# A nanobody against a Veillonella nucleotidyltransferase domain protein

The starting design is a nanobody that sits side-on against its target, the polymerase beta nucleotidyltransferase domain-containing protein from Veillonella, using its framework as well as its CDR loops. All structures and binding outcomes here are predictions, with no affinity measurements behind them.

Target sequence: MVKFNTSQKEITLEEIQNITTPLFKKYGFKSAYLFGYYASNTTIIDIDIEFMVEDSDKTEELDMLDWYDMIDDFEHTLQLPCQITDIDILKSDNHNYLKKKYYDKSILIYKEN

Starting nanobody: EVQLVESGGGLVQPGRSLTLSCAASGFTVSDEVMGWYRQAPGKQRELVAAIDGDKTRYIDSVRGRFTISRDNAKNSIYLQMNSLRPEDTALYYCARLGYPDSGFTLDPYWGQGTQVTVSS

Here is the predicted structure of the unmutated complex.
């Protein structure tokens, strides 16, 4: 996130998982993966934390404003900017580039019981 | 070629009003989810208001004081801020928000922002 000052806080994978597990459970997602820079275990820089989530019947009821309220909830709880995207986007042929770039480096961080 | 240009910020006393404007080019605002982020020094960004079609949403701290609106003829959105408080002091960004299934990331597209400072 170039416009947002996130360099003030370092965070580990374990901390991300511990902080976000109650949130994924609260909203009712089936699973969540950490993608991108944080999943690649490269040098931490000022970029958004990227999550991919698998929807449930409950989370499919969220409209776009609800979805952005949820992202805001995550950002305030983490105190870091983040993005949350439906994993179904990776199932589209239009996103083969994304599958290749990110899928092999994803980390499962939440799965419902 | 997408551009979002914010204006209308300034220094005002507590209890006063400001209207922020956001002129969009390169896309049609009525086709998108649009919003206003703010970020104060040392704080996490927050999405204070958003508009999607006829629906609007606000965070609790601004509900009843701030109003987001859209003018399709001017391809613009606005944030009317009434009863301003010192805690509303922030850099305000107009944003085009993505849909969860339309891209890999939901990073908002936004410009440089407009500063609002509420101080006595």
């Amino acid at each position: 996130m170039v416009k947002f000052n996130t360099s003030q806080k370092e965070i580990t994978l374990e901390e991300i998982q511990n902080i976000t597990t109650p949130l994924f459970k609260k909203y009712g997602f089936k699973s969540a993966y950490l993608f991108g820079y944080y999943a690649s275990n490269t040098t931490i820089i000022d970029i958004d934390i990227e999550f991919m989530v698998e929807d449930s019947d409950k989370t499919e009821e969220l409209d776009m404003l609800d979805w952005y309220d949820m992202i805001d909830d995550f950002e305030h709880t983490l105190q870091l900017p983040c993005q949350i995207t439906d994993i179904d986007i990776l199932k589209s042929d239009n996103h083969n580039y994304l599958k290749k770039k990110y899928y092999d480096k994803s980390i499962l961080i939440y799965k419902e019981n | 070629e997408v551009q979002l240009v914010e204006s209308g910020g300034g220094l005002v006393q507590p209890g006063r009003s400001l209207t922020l404007s956001c002129a969009a080019s390169g896309f049609t605002v009525s086709d998108e989810v649009m919003g206003w982020y703010r970020q104060a020094p040392g704080k996490q960004r927050e999405l204070v208001a958003a508009i999607d079609g006829d629906k609007t949403r606000y965070i609790d701290s601004v509900r009843g004081r701030f109003t987001i609106s859209r003018d399709n003829a001017k391809n613009s959105i606005y944030l009317q801020m009434n009863s301003l408080r010192p805690e509303d002091t922030a850099l305000y960004y107009c944003a085009r928000l993505g849909y969860p299934d339309s891209g890999f990331t939901l990073d908002p597209y936004w410009g440089q922002g407009t500063q609002v400072t509420v101080s006595s």

Numbering is sequential along each chain, with no antibody scheme. The binder's framework residues Q39, R45, Y93 and W110 gather around target F4, and R45 also forms salt bridges with target D48 and E75. The CDRs cover target M64, L65, W67 and Y68, a hydrophobic patch on a helix, while binder K55 and R57 pair with the acidic residues beside it.

## P100→N / L106→P

In CDR3, P100 rests on target M64 and W67, and L106 grazes target T85. With both replaced, predicted affinity is about the same, so the starting design stays. The pose shifts: N100 has no lasting contact, but P106 meets target Y68 and I71, perhaps offsetting the loss.

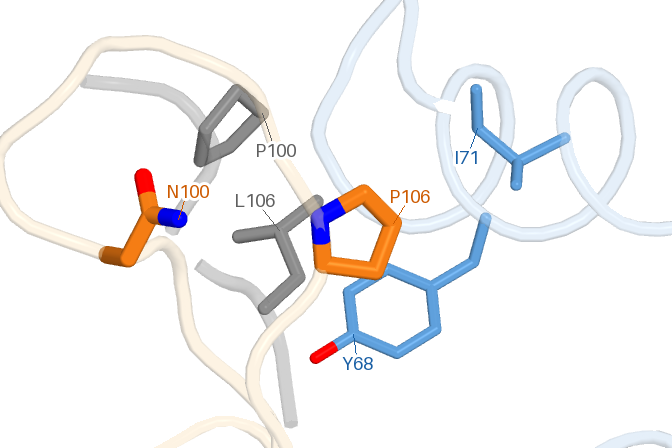
P100→N / L106→P near target Y68 and I71, with the old binder laid onto the new pose (old side chains gray, new orange, target residues blue). Throughout, dashed lines are the polar contacts of just the one model drawn; some don't hold up in repeat predictions, and the text doesn't count them.

## D52→M / Y99→F

D52 in CDR2 lies against target L65, and Y99 in CDR3 against target M64. This mutant is expected to be a much weaker binder. It has no reliable pose, so contacts cannot explain why two more hydrophobic residues fare badly beside a hydrophobic patch.

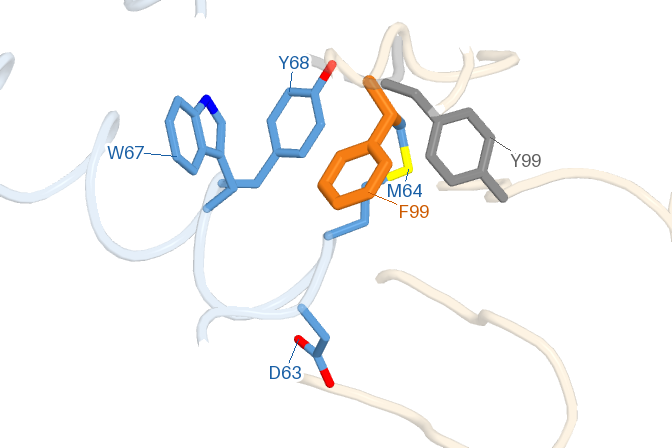
Y99→F with target D63, M64, W67 and Y68.

## K55→H / G98→V

K55 in CDR2 forms a salt bridge with target D63, and the backbone of G98 in CDR3 hydrogen-bonds to target Y68. Predicted affinity decreases sharply, and no convincing pose emerges. Mostly neutral histidine would weaken the charge pair, and valine may crowd the loop.

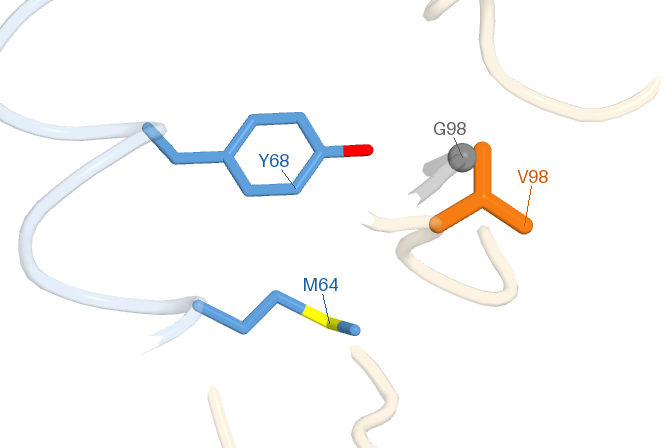
G98→V beside target M64 and Y68.

## Y99→N / F104→S

Of these CDR3 aromatics, Y99 contacts target M64, while F104 has no regular partner. The changes leave predicted binding essentially level and are not kept. N99 only brushes M64, S104 stays free, and binder Q44 picks up target H76. Neither ring appears essential in the starting design.

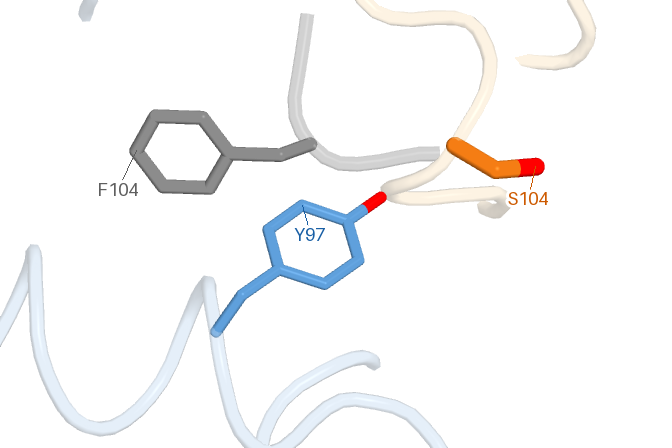
F104→S near target Y97, with the old binder laid onto the new pose.

## K55→R / G98→A

This mutant keeps a positive charge facing target D63 and adds a methyl group where the binder's backbone bonds to target Y68. The pair is predicted to diminish binding greatly, leaving no dependable pose. Since the charge survives, suspicion falls on losing glycine, although arginine's different shape could also matter.

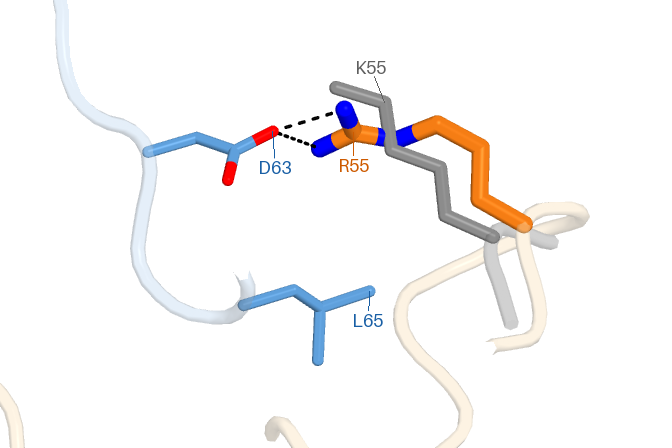
K55→R with target D63 and L65.

## G98→Y / G103→R

Two CDR3 glycines gain large side chains: G98, bonded to target Y68, and G103, which skims target I89 and H95. A far weaker binder is expected, and its placement is uncertain. The loop may need the close approach or unusual backbone angles that glycine allows.

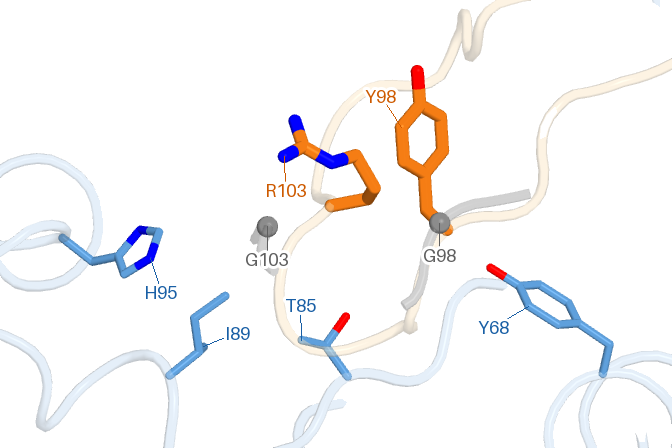
G98→Y / G103→R laid onto the earlier pose, with target Y68, T85, I89 and H95.

## L97→G / G98→V

Both CDR3 residues engage target Y68, L97 by packing and G98 through its backbone. Predicted affinity decreases steeply, with no settled pose. Removing leucine probably costs packing. Valine, alanine and tyrosine at 98 all accompany large losses, which points to a need for glycine, though none is tested alone.

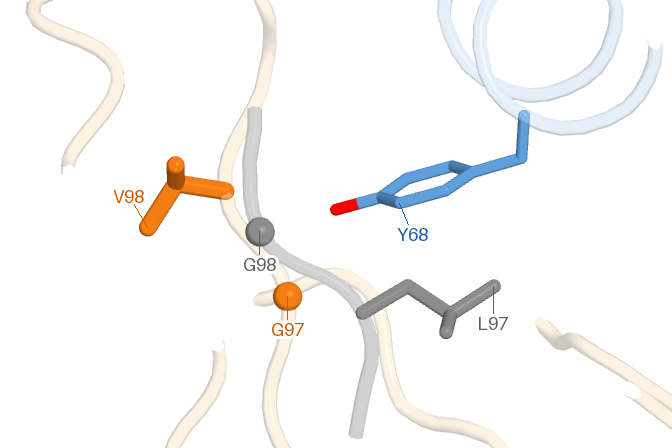
L97→G / G98→V at target Y68.

## A50→L / D101→R

A50 in CDR2 hardly reaches target L65, and D101 in CDR3 makes only glancing contact with target I89. Together the changes are predicted to boost binding greatly, and this mutant becomes the best design so far.

L50 fits against target L65 and Y68. R101 forms salt bridges with target D55 and D86, hydrogen-bonds to the target backbone at T59 and L62, and lies along M64 and W67. Leucine plausibly fills a hydrophobic gap, while arginine brings a positive charge to an acidic site. Their separate shares are unknown.

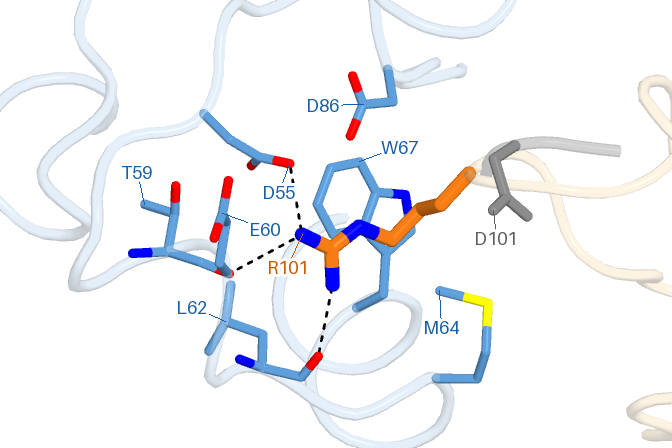
D101→R among target D55, T59, L62, M64, W67 and D86.

## R101→N / D107→N

The new R101 bridges target D55 and D86, while D107, also in CDR3, just reaches target Q83. Against the best design so far, this mutant is expected to be a weaker binder. N101 merely grazes target I89, N107 grazes target M1, and binder K55 loses its salt bridge. Asparagine probably lacks the length and charge to replace arginine.

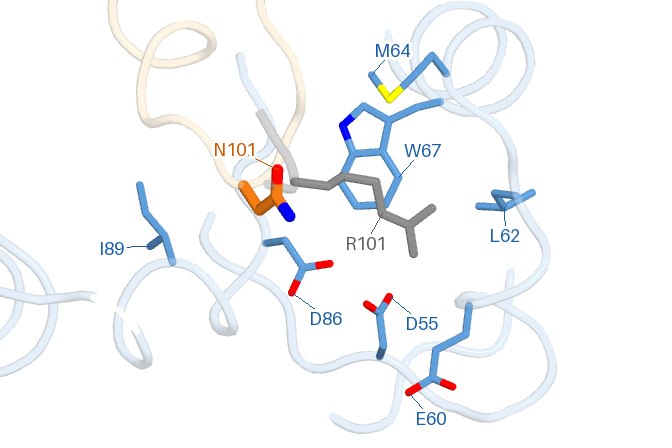
R101→N with target D55, M64, W67, D86 and I89.

## Y99→Q / T105→P

In CDR3, Y99 leans on target M64, and T105 has no persistent contact. Predicted affinity increases, and both changes join L50 and R101 in the best design so far.

Q99 lightly touches target M64 and Y68, and P105 has no steady partner. Binder P100 regains target W67 and the backbone of binder S102 bonds to target H95, while several contacts with Y68 disappear. The changed residues' own contacts do not explain the gain; proline may steady the loop in a useful shape.

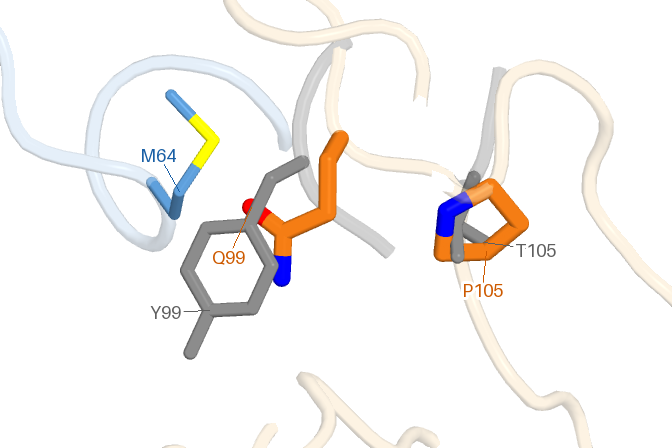
Y99→Q / T105→P with target M64.

## K55→L / P100→V

K55 pairs with target D63. P100 sits on target M64 and W67 and now shares a backbone hydrogen bond with target D86. Replacing both is predicted to diminish binding severely, and no trustworthy pose remains. Leucine cannot form the salt bridge, and valine may loosen the backbone next to binder R101.

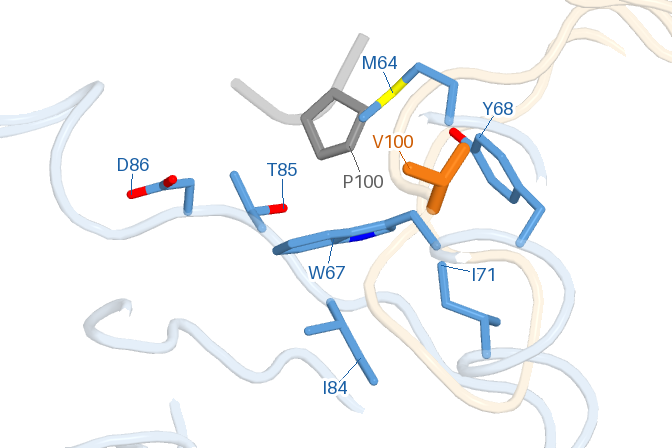
P100→V laid onto the earlier pose, with target M64, W67, Y68 and D86.

## V33→W / K55→H

V33 in CDR1 touches target M64, and K55 supplies the charge opposite target D63. The mutant is expected to be a much weaker binder. W33 reaches target M64 and Y68, but H55 holds no contact, binder D52 leaves target L65, and binder R101 comes off M64. The lost salt bridge, displacement by the bulky ring, or both may be responsible.

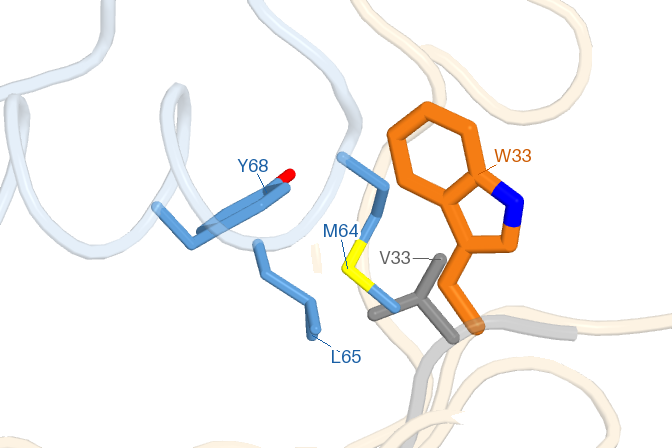
V33→W beside target M64, L65 and Y68.

## R57→N / L97→W

R57 in CDR2 lies across target L65 and forms salt bridges with target D66 and D69, while L97 presses on target Y68. There is a large decrease in predicted affinity, and the pose is unresolved. Asparagine gives up the charge, and tryptophan may be too large for leucine's place.

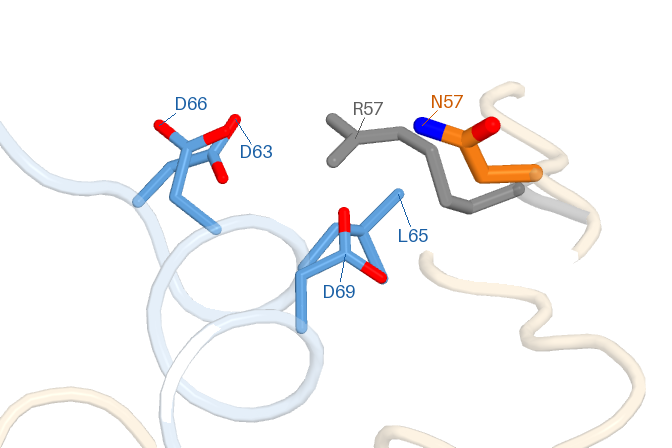
R57→N laid onto the earlier pose, with target D63, L65, D66 and D69.

## L97→V / R101→Q

These changes shorten the side chain on target Y68 and neutralize the one between target D55 and D86. They are predicted to diminish binding greatly, with no credible pose to inspect. Losing the salt bridges is a likely cause, and valine may also fall short of Y68.

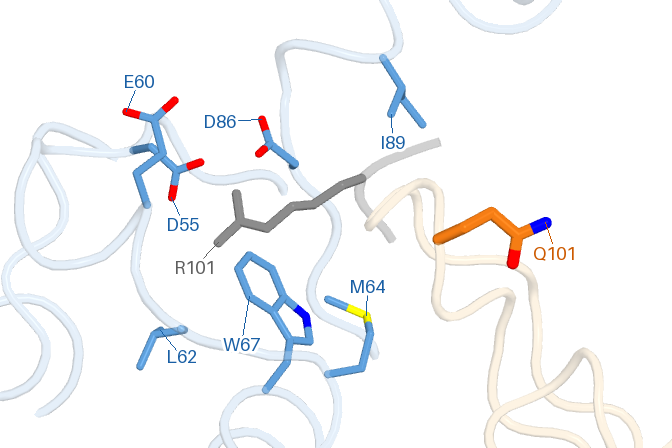
R101→Q laid onto the earlier pose, with target D55, M64, W67 and D86.

## R101→M / L106→E

R101 combines its salt bridges with packing against target M64 and W67, and L106 now rests on target L98. Predicted affinity decreases sharply. M101 keeps the M64 and W67 contacts but none of the polar ones, and E106 finds no stable partner. Packing alone seems insufficient at 101, although putting a charge at hydrophobic position 106 may contribute.

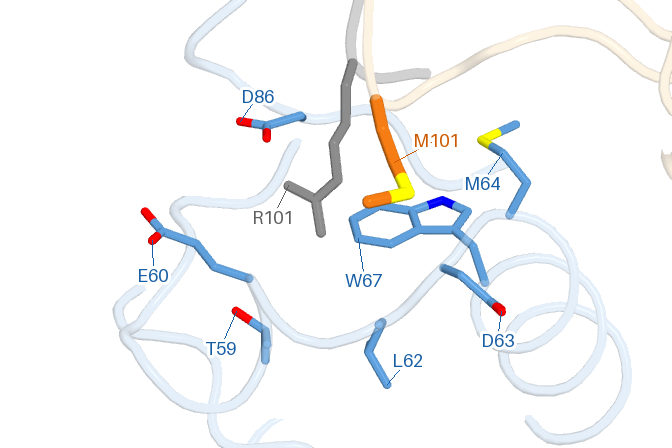
R101→M with target T59, L62, M64, W67 and D86.

## R101→W / F104→W

Tryptophans replace R101, at target D55 and D86, and F104, which now lies against target N94 and H95. A much weaker binder is expected. W101 retains only target M64, and W104 scarcely meets H95. As with the other replacements for R101, the missing positive charge is a plausible reason.

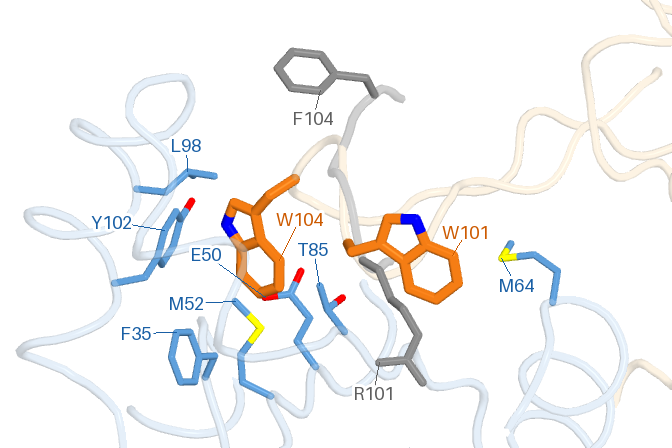
R101→W / F104→W with target F35, E50, M52, M64, T85, L98 and Y102.

## The final design and what the target favors

The best design overall carries A50→L / Y99→Q / D101→R / T105→P. It is expected to be a far stronger binder than the start, though confidence in its modelled interface is only moderate.

Final nanobody: EVQLVESGGGLVQPGRSLTLSCAASGFTVSDEVMGWYRQAPGKQRELVALIDGDKTRYIDSVRGRFTISRDNAKNSIYLQMNSLRPEDTALYYCARLGQPRSGFPLDPYWGQGTQVTVSS

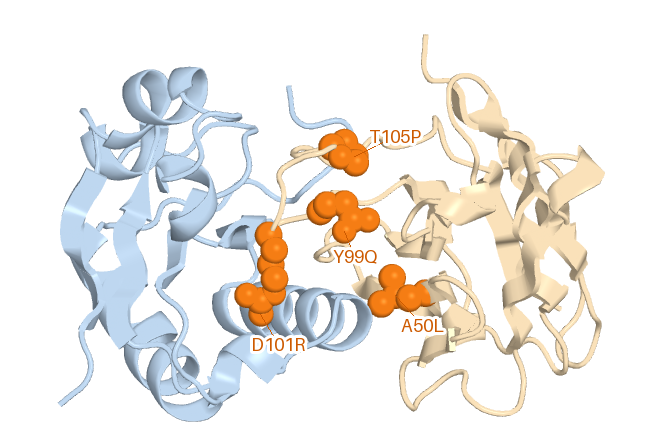
The whole final complex, with the target pale blue, the binder pale orange and the side chains changed from the start as orange spheres.

The predictions favor a binder that covers target M64, L65, W67 and Y68 with moderately sized hydrophobic residues, here V33, L50, L97 and P100. Around that patch they favor long, positive side chains: R101 for target D55 and D86, K55 for target D63, and R57 for target D66 and D69. The framework contacts around target F4 and E75 persist, but no mutant changes those binder residues.

In CDR3, the predictions favor glycine at 98 and accommodate a polar residue at 99 and proline at 105. They argue against adding a side chain at 98, removing the positive charges, placing tryptophan at 33 or 97, or putting an acid at 106. Every mutant combines two changes, so these preferences are inferences, best supported where the pattern repeats, at G98 and R101.